Nanobody variants against an MbtH family protein

The target is an MbtH family protein from Streptomyces triticirhizae: MDSITAYARYDADWHIFVHEGDRSLGYCAGHPEEEFDPEDGTAALREGGWEVTGPWVEVPADAPDAEEGQWAAPVVRIAPETETVL

The starting nanobody, numbered sequentially along its chain, is: QVQLQESGGGLVQAGGSLTLSCAVSGLTFSSYEMGWFRQAPGKEREFVAAINRSGGSTYYTDSVKGRFTISRDNAKNTVFLQMNSLKPEDTAVYYCAAARFLWMGTDDPEVGVDYWGQGTQVTVSS

All structures and outcomes here come from computation, and no affinity has been measured.

The first variant is L102D/M104L, in the nanobody's CDR3. L102 and M104 make backbone hydrogen bonds with target A29 and Y27, respectively, and M104 also rests against both. The result is a predicted loss, with no reliable pose. A charge beside these backbone bonds may be costly, though the two changes cannot be separated. The starting sequence remains the working design.

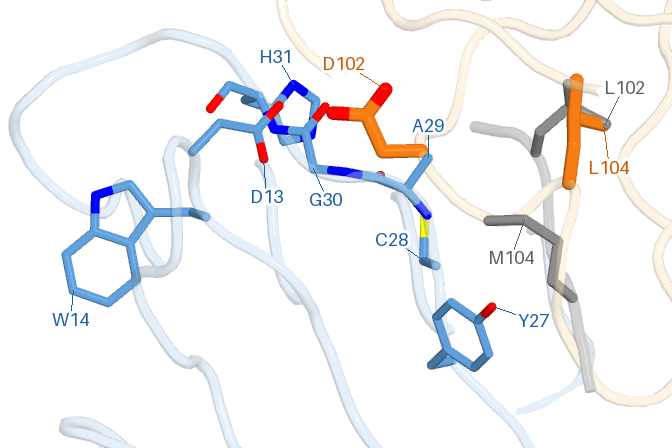
L102D/M104L laid onto the earlier pose near target Y27, C28 and A29, with old side chains gray, new ones orange and target residues blue. These views use one predicted model apiece and draw its polar contacts as dashes; a bond that most other predictions lack is treated as absent in the text.

E33Y/G112N changes CDR1 residue E33, which lies against target A29, and CDR3 residue G112, which grazes target E47. Predicted affinity is lower, and the pair is dropped. The placement is too uncertain to read, but either larger side chain might crowd the interface.

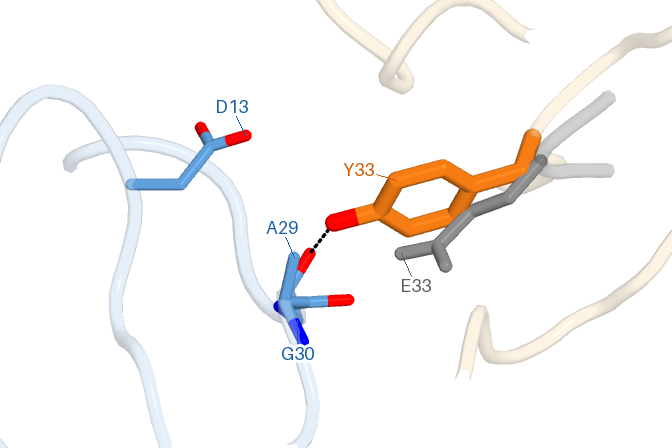
E33Y with target D13, A29 and G30.

E33L alone replaces the glutamate beside target A29 with a hydrophobic residue. It is predicted to bind more weakly and is set aside. No dependable pose emerges, but with tyrosine also in a losing variant, this position may prefer a polar or acidic group.

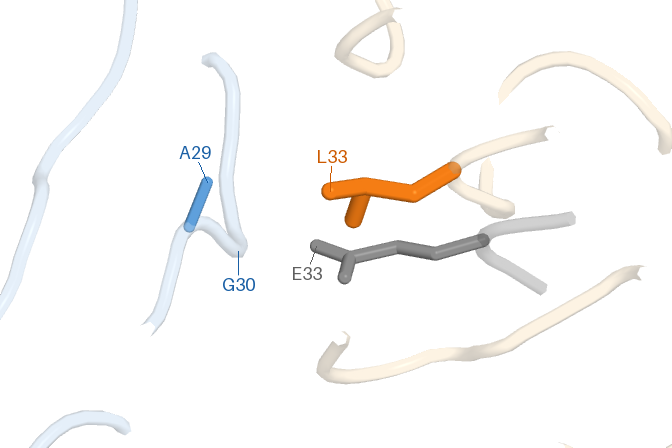
E33L beside target A29 and G30.

F101Y/W103F alters two CDR3 aromatics. F101 contacts target C28, A43, A44 and E47. W103 sits among target V18, G26, Y27, C28, A44, L45, G48 and W50 and hydrogen bonds to the A44 backbone. This gives a predicted loss and is not kept. The pose is uncertain, but phenylalanine lacks tryptophan's ring NH and would probably underfill that pocket.

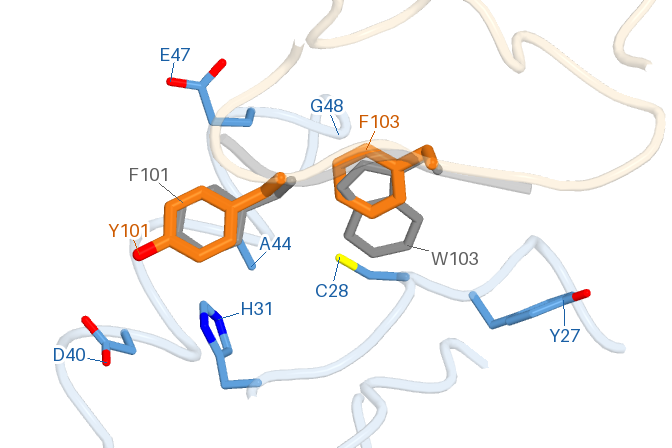
F101Y/W103F overlaid on the earlier pose, with target Y27, C28, D40 and A44.

F101Y/M104L combines changes at F101, against the target's A43 to E47 helix, and M104, against target Y27 and A29. It is a predicted gain and becomes the working design. Y101 keeps the old contacts, reaches target H31 and hydrogen bonds to D40. L104 holds Y27 but gives up A29, while nanobody Y59 now also touches Y27. The new hydroxyl may help, though neither change is isolated. Their success together points to L102D and W103F as the earlier liabilities.

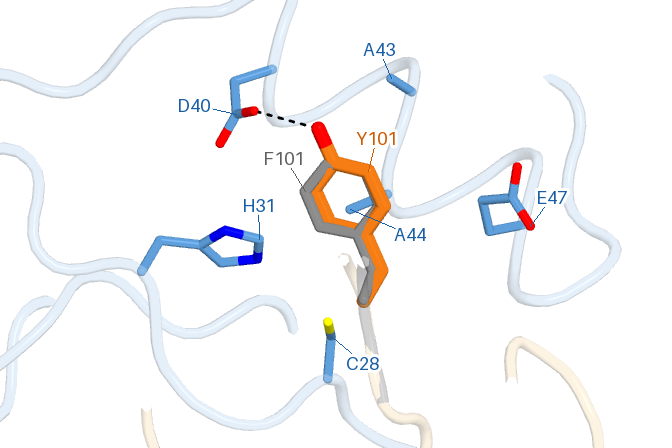
F101Y with target H31, D40, A43, A44 and E47.

L104Y enlarges the leucine that lies on target Y27 and bonds to its backbone. Predicted affinity falls, so leucine stays. Tyrosine retains those contacts, but nanobody L102 loses its backbone bond to target A29 and Y101 leaves target H31. The ring probably displaces the neighboring part of the loop.

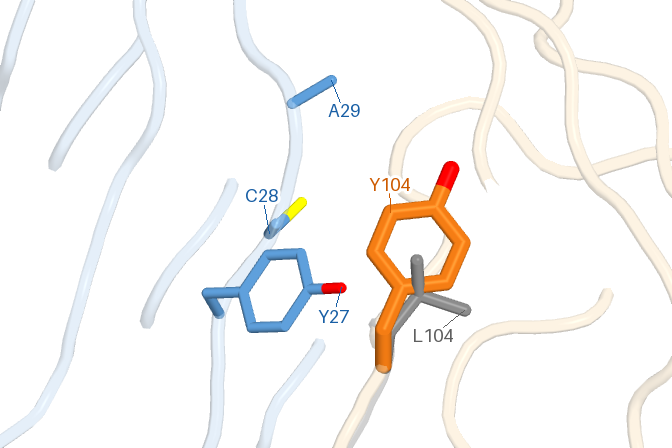
L104Y with target Y27, C28 and A29.

S54D puts an acid in CDR2, where serine only brushes target D13. Predicted binding is about the same, and the change is not adopted. D54 rests on target P32, a contact that seems to add little on balance.

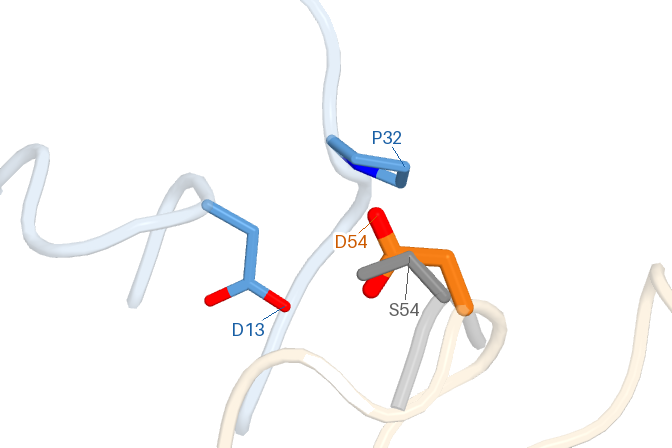
S54D near target D13 and P32.

Y59S/W103E removes CDR2 residue Y59, which hydrogen bonds to target H15 and contacts Y27 and A29, along with W103 in its pocket between the target's strands and helix. A large predicted loss follows, and the pair is discarded. No pose can be trusted. Losing both rings and placing a charge in a mostly nonpolar pocket are likely costs.

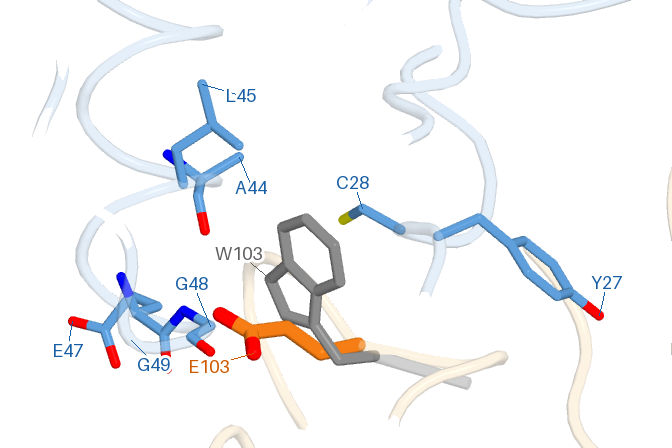
W103E laid onto the earlier pose among target Y27, C28, A44 and L45.

N52E/W103H changes CDR2 residue N52, hydrogen bonded to target D13, and the pocket tryptophan. The variant is predicted to bind much more weakly and is dropped. Without a reliable pose, the explanation is tentative: glutamate could repel D13, and histidine is smaller and more polar than tryptophan.

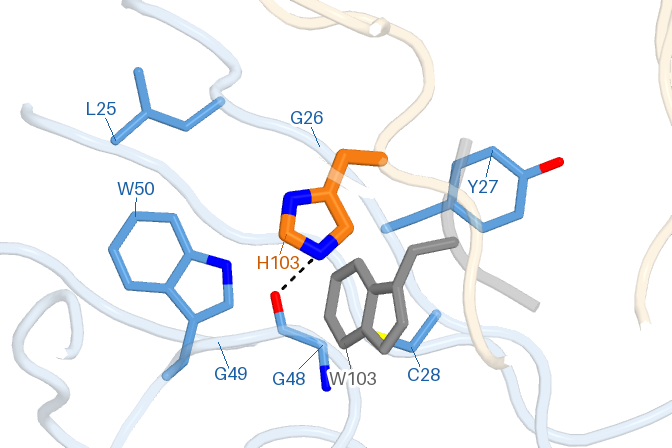
W103H with target G26, Y27, C28 and W50.

R53Y/L104I changes CDR2 residue R53, against target P32, and L104, against target Y27. Predicted affinity is essentially unchanged, so the working design stands. Y53 contacts target H31 as well as P32, and I104 preserves leucine's interactions. Both substitutions appear tolerated, unless their effects cancel.

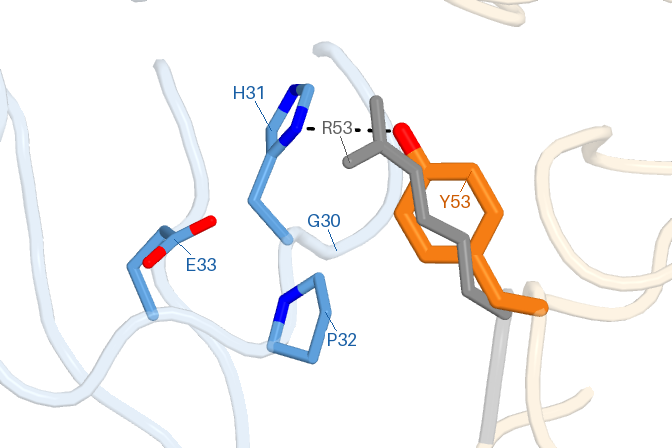
R53Y with target G30, H31 and P32.

S57I/G105L puts hydrophobic side chains at two light contacts: CDR2 residue S57 near target D11, A12, D13 and H15, and CDR3 residue G105 near target L25, G26 and Y27. The outcome is a predicted loss, and neither is kept. The pose is unresolved, though isoleucine seems a poor match for the target's acidic loop.

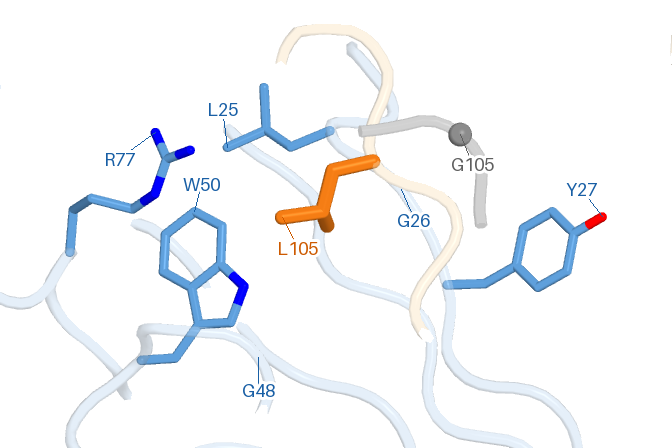
G105L near target L25, G26 and Y27.

Y59T/Y101F replaces the tyrosines that hydrogen bond to target H15 and D40, respectively. Predicted affinity is lower, and both tyrosines stay. T59 only skims target Y27 and A29, F101 keeps its packing without the D40 bond, and nanobody E33 loosens from A29. The lost hydrogen bonds and the missing ring at 59 could each contribute.

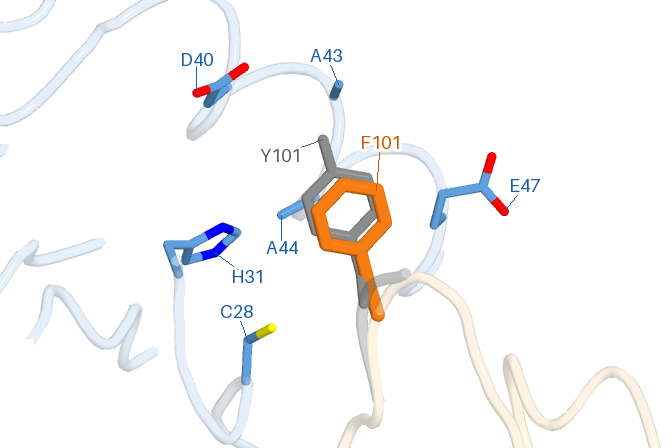
Y101F with target H31, D40, A44 and E47.

S57R/D114N changes S57, at the edge of the target's D11 to D13 loop, and CDR3 residue D114, whose charge sits close to target E47. This variant is predicted to bind more tightly and becomes the working design. R57 forms salt bridges with target D11 and D13, hydrogen bonds to the D11 backbone and leans on H15. N114 removes the like-charge pairing. Both suit an acidic surface, and their shares of the gain are unknown.

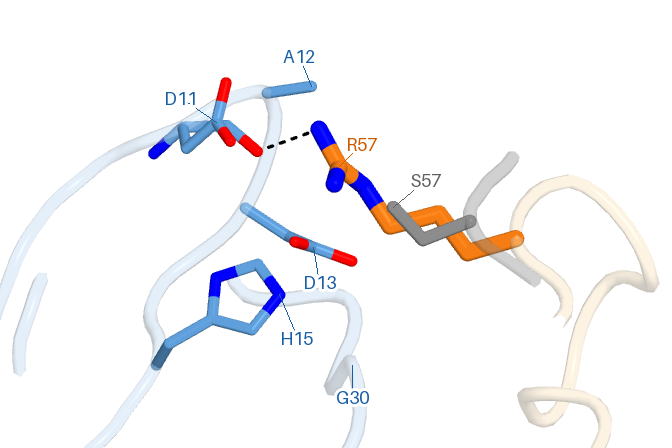
S57R with target D11, A12, D13 and H15.

E33D/S54N shortens nanobody E33, now only lightly touching target A29, G30 and H31, and replaces S54, which has no stable contact. A predicted gain carries both forward. D33 remains a faint contact with A29, N54 rests on target P32, and nanobody N52 gains a hydrogen bond to the target's G30 backbone. Since S54D also reached P32 without benefit, better seating of CDR2 may matter more than that contact.

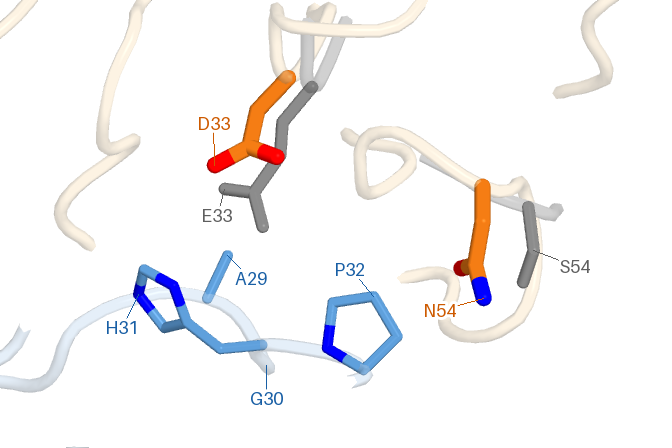
E33D/S54N with target A29, G30, H31 and P32.

N54R/L104Y enlarges the residues lying on target P32 and Y27. Predicted affinity is much lower, and the pair is rejected. R54 adds a hydrogen bond to the P32 backbone and Y104 reaches target A29, but nanobody N52 loses its bond to G30 and R57 its salt bridge with D13. The new contacts seem to come at the expense of established ones. L104Y was unfavorable alone, so arginine's part is unclear.

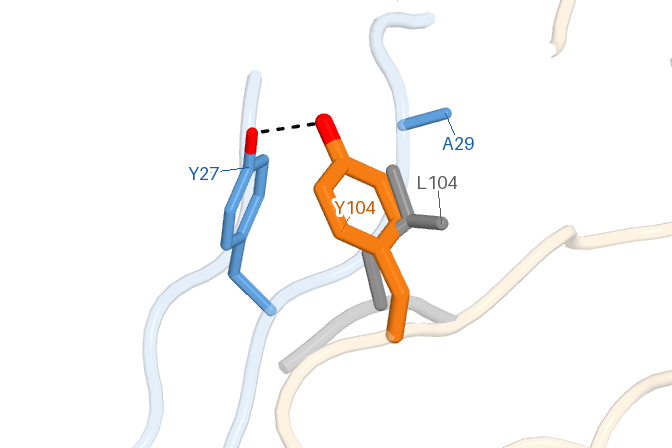
L104Y beside target Y27 and A29.

D107V removes a CDR3 acid that only just reaches target R77. There is no appreciable predicted change, and aspartate stays. Valine makes no lasting contact, suggesting that this position contributes little in the present design.

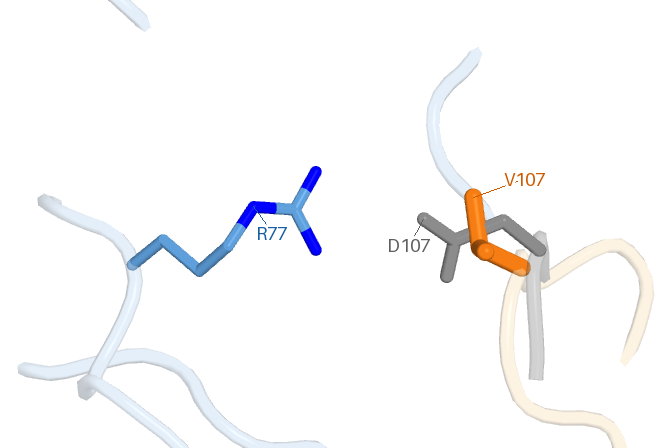
D107V near target R77.

Y59Q replaces a tyrosine that now contacts target H15, Y27 and A29 and hydrogen bonds to H15 and the G30 backbone. It is predicted to bind more weakly and is not kept. Glutamine hydrogen bonds to Y27 instead, and nanobody W103 picks up target I16, but N52 loses its G30 bond. A flexible amide apparently cannot replace the ring and hydroxyl together.

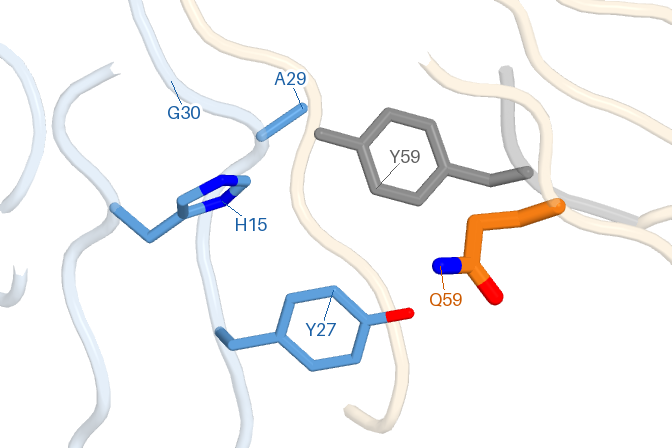
Y59Q with target H15, Y27, A29 and G30.

Y59F/L102V removes the hydroxyl that bonds to target H15 and G30 and shortens L102, whose backbone pairs with target A29. This is a predicted loss, leaving the working design as it is. F59 still lies on Y27 and A29, and V102 keeps the backbone bond and adds A29 packing. The hydroxyl's bonds disappear, as do the N52 bond to G30 and R57's packing on D13. The missing hydroxyl is the likelier cause, although valine is not tested alone.

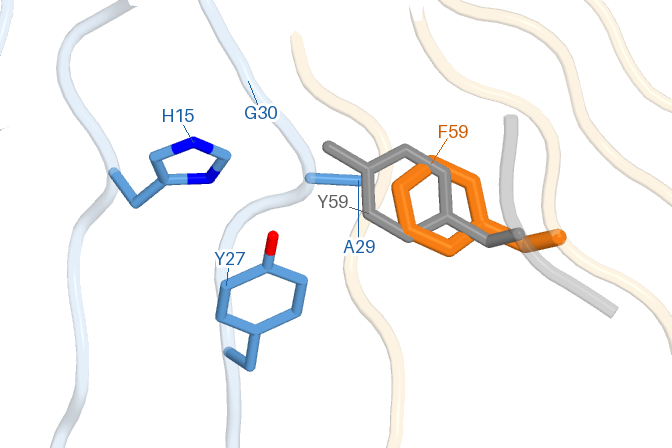
Y59F with target H15, Y27, A29 and G30.

G105E adds a side chain where glycine skims target L25, G26 and Y27. Predicted affinity is higher, and the change is kept. E105 lies against Y27, which may explain the gain, since no salt bridge appears. Leucine here was tried only with S57I, so a need for the charge is not established.

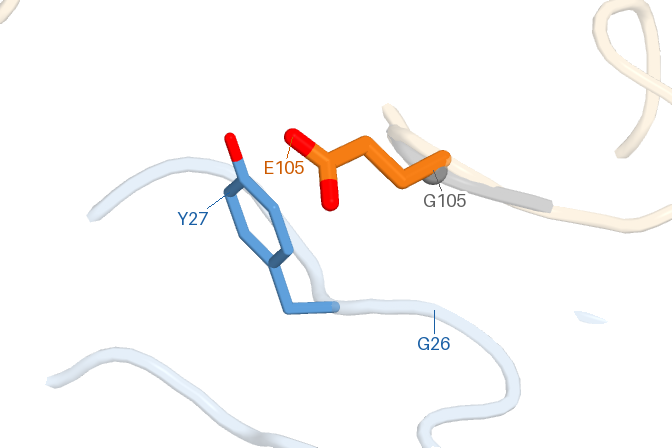
G105E beside target G26 and Y27.

The best design carries E33D/S54N/S57R/F101Y/M104L/G105E/D114N and is predicted to bind much more tightly than the start, with a confidently modelled interface: QVQLQESGGGLVQAGGSLTLSCAVSGLTFSSYDMGWFRQAPGKEREFVAAINRNGGRTYYTDSVKGRFTISRDNAKNTVFLQMNSLKPEDTAVYYCAAARYLWLETDDPEVGVNYWGQGTQVTVSS

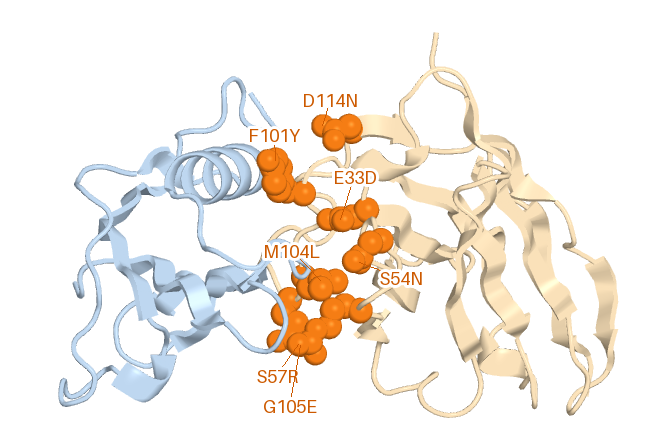
The final complex, with the target pale blue, the nanobody pale orange and side chains that differ from the start as orange spheres.

The predictions favor a CDR3 that pairs its backbone with target Y27 and A29 through positions 104 and 102 and places W103 in the pocket lined by target V18, C28, A44, L45 and W50. Every replacement of that tryptophan comes with a predicted loss, though always alongside another change. Positions 102 and 104 suit moderate aliphatic residues, 105 benefits from glutamate against Y27, and 101 suits an aromatic ring on the target helix. The hydrogen bond from Y101 to target D40 is absent from the final model, so its importance is uncertain.

In CDR2, the predictions favor tyrosine at 59 for both its ring and its bonds to target H15 and G30, arginine at 57 facing target D11 and D13, and asparagine at 52 against the G30 backbone. Nanobody D33 and N54 are favored as a pair. Neutral N114 hydrogen bonds to target E47 in the final model, while nanobody D107 forms a salt bridge with target R77 despite seeming dispensable earlier.

The predictions argue against tyrosine at 104, leucine at 33 and glutamine at 59. Less directly, they also disfavor smaller or charged residues at 103, aspartate at 102, and acids facing the target's D13 or E47.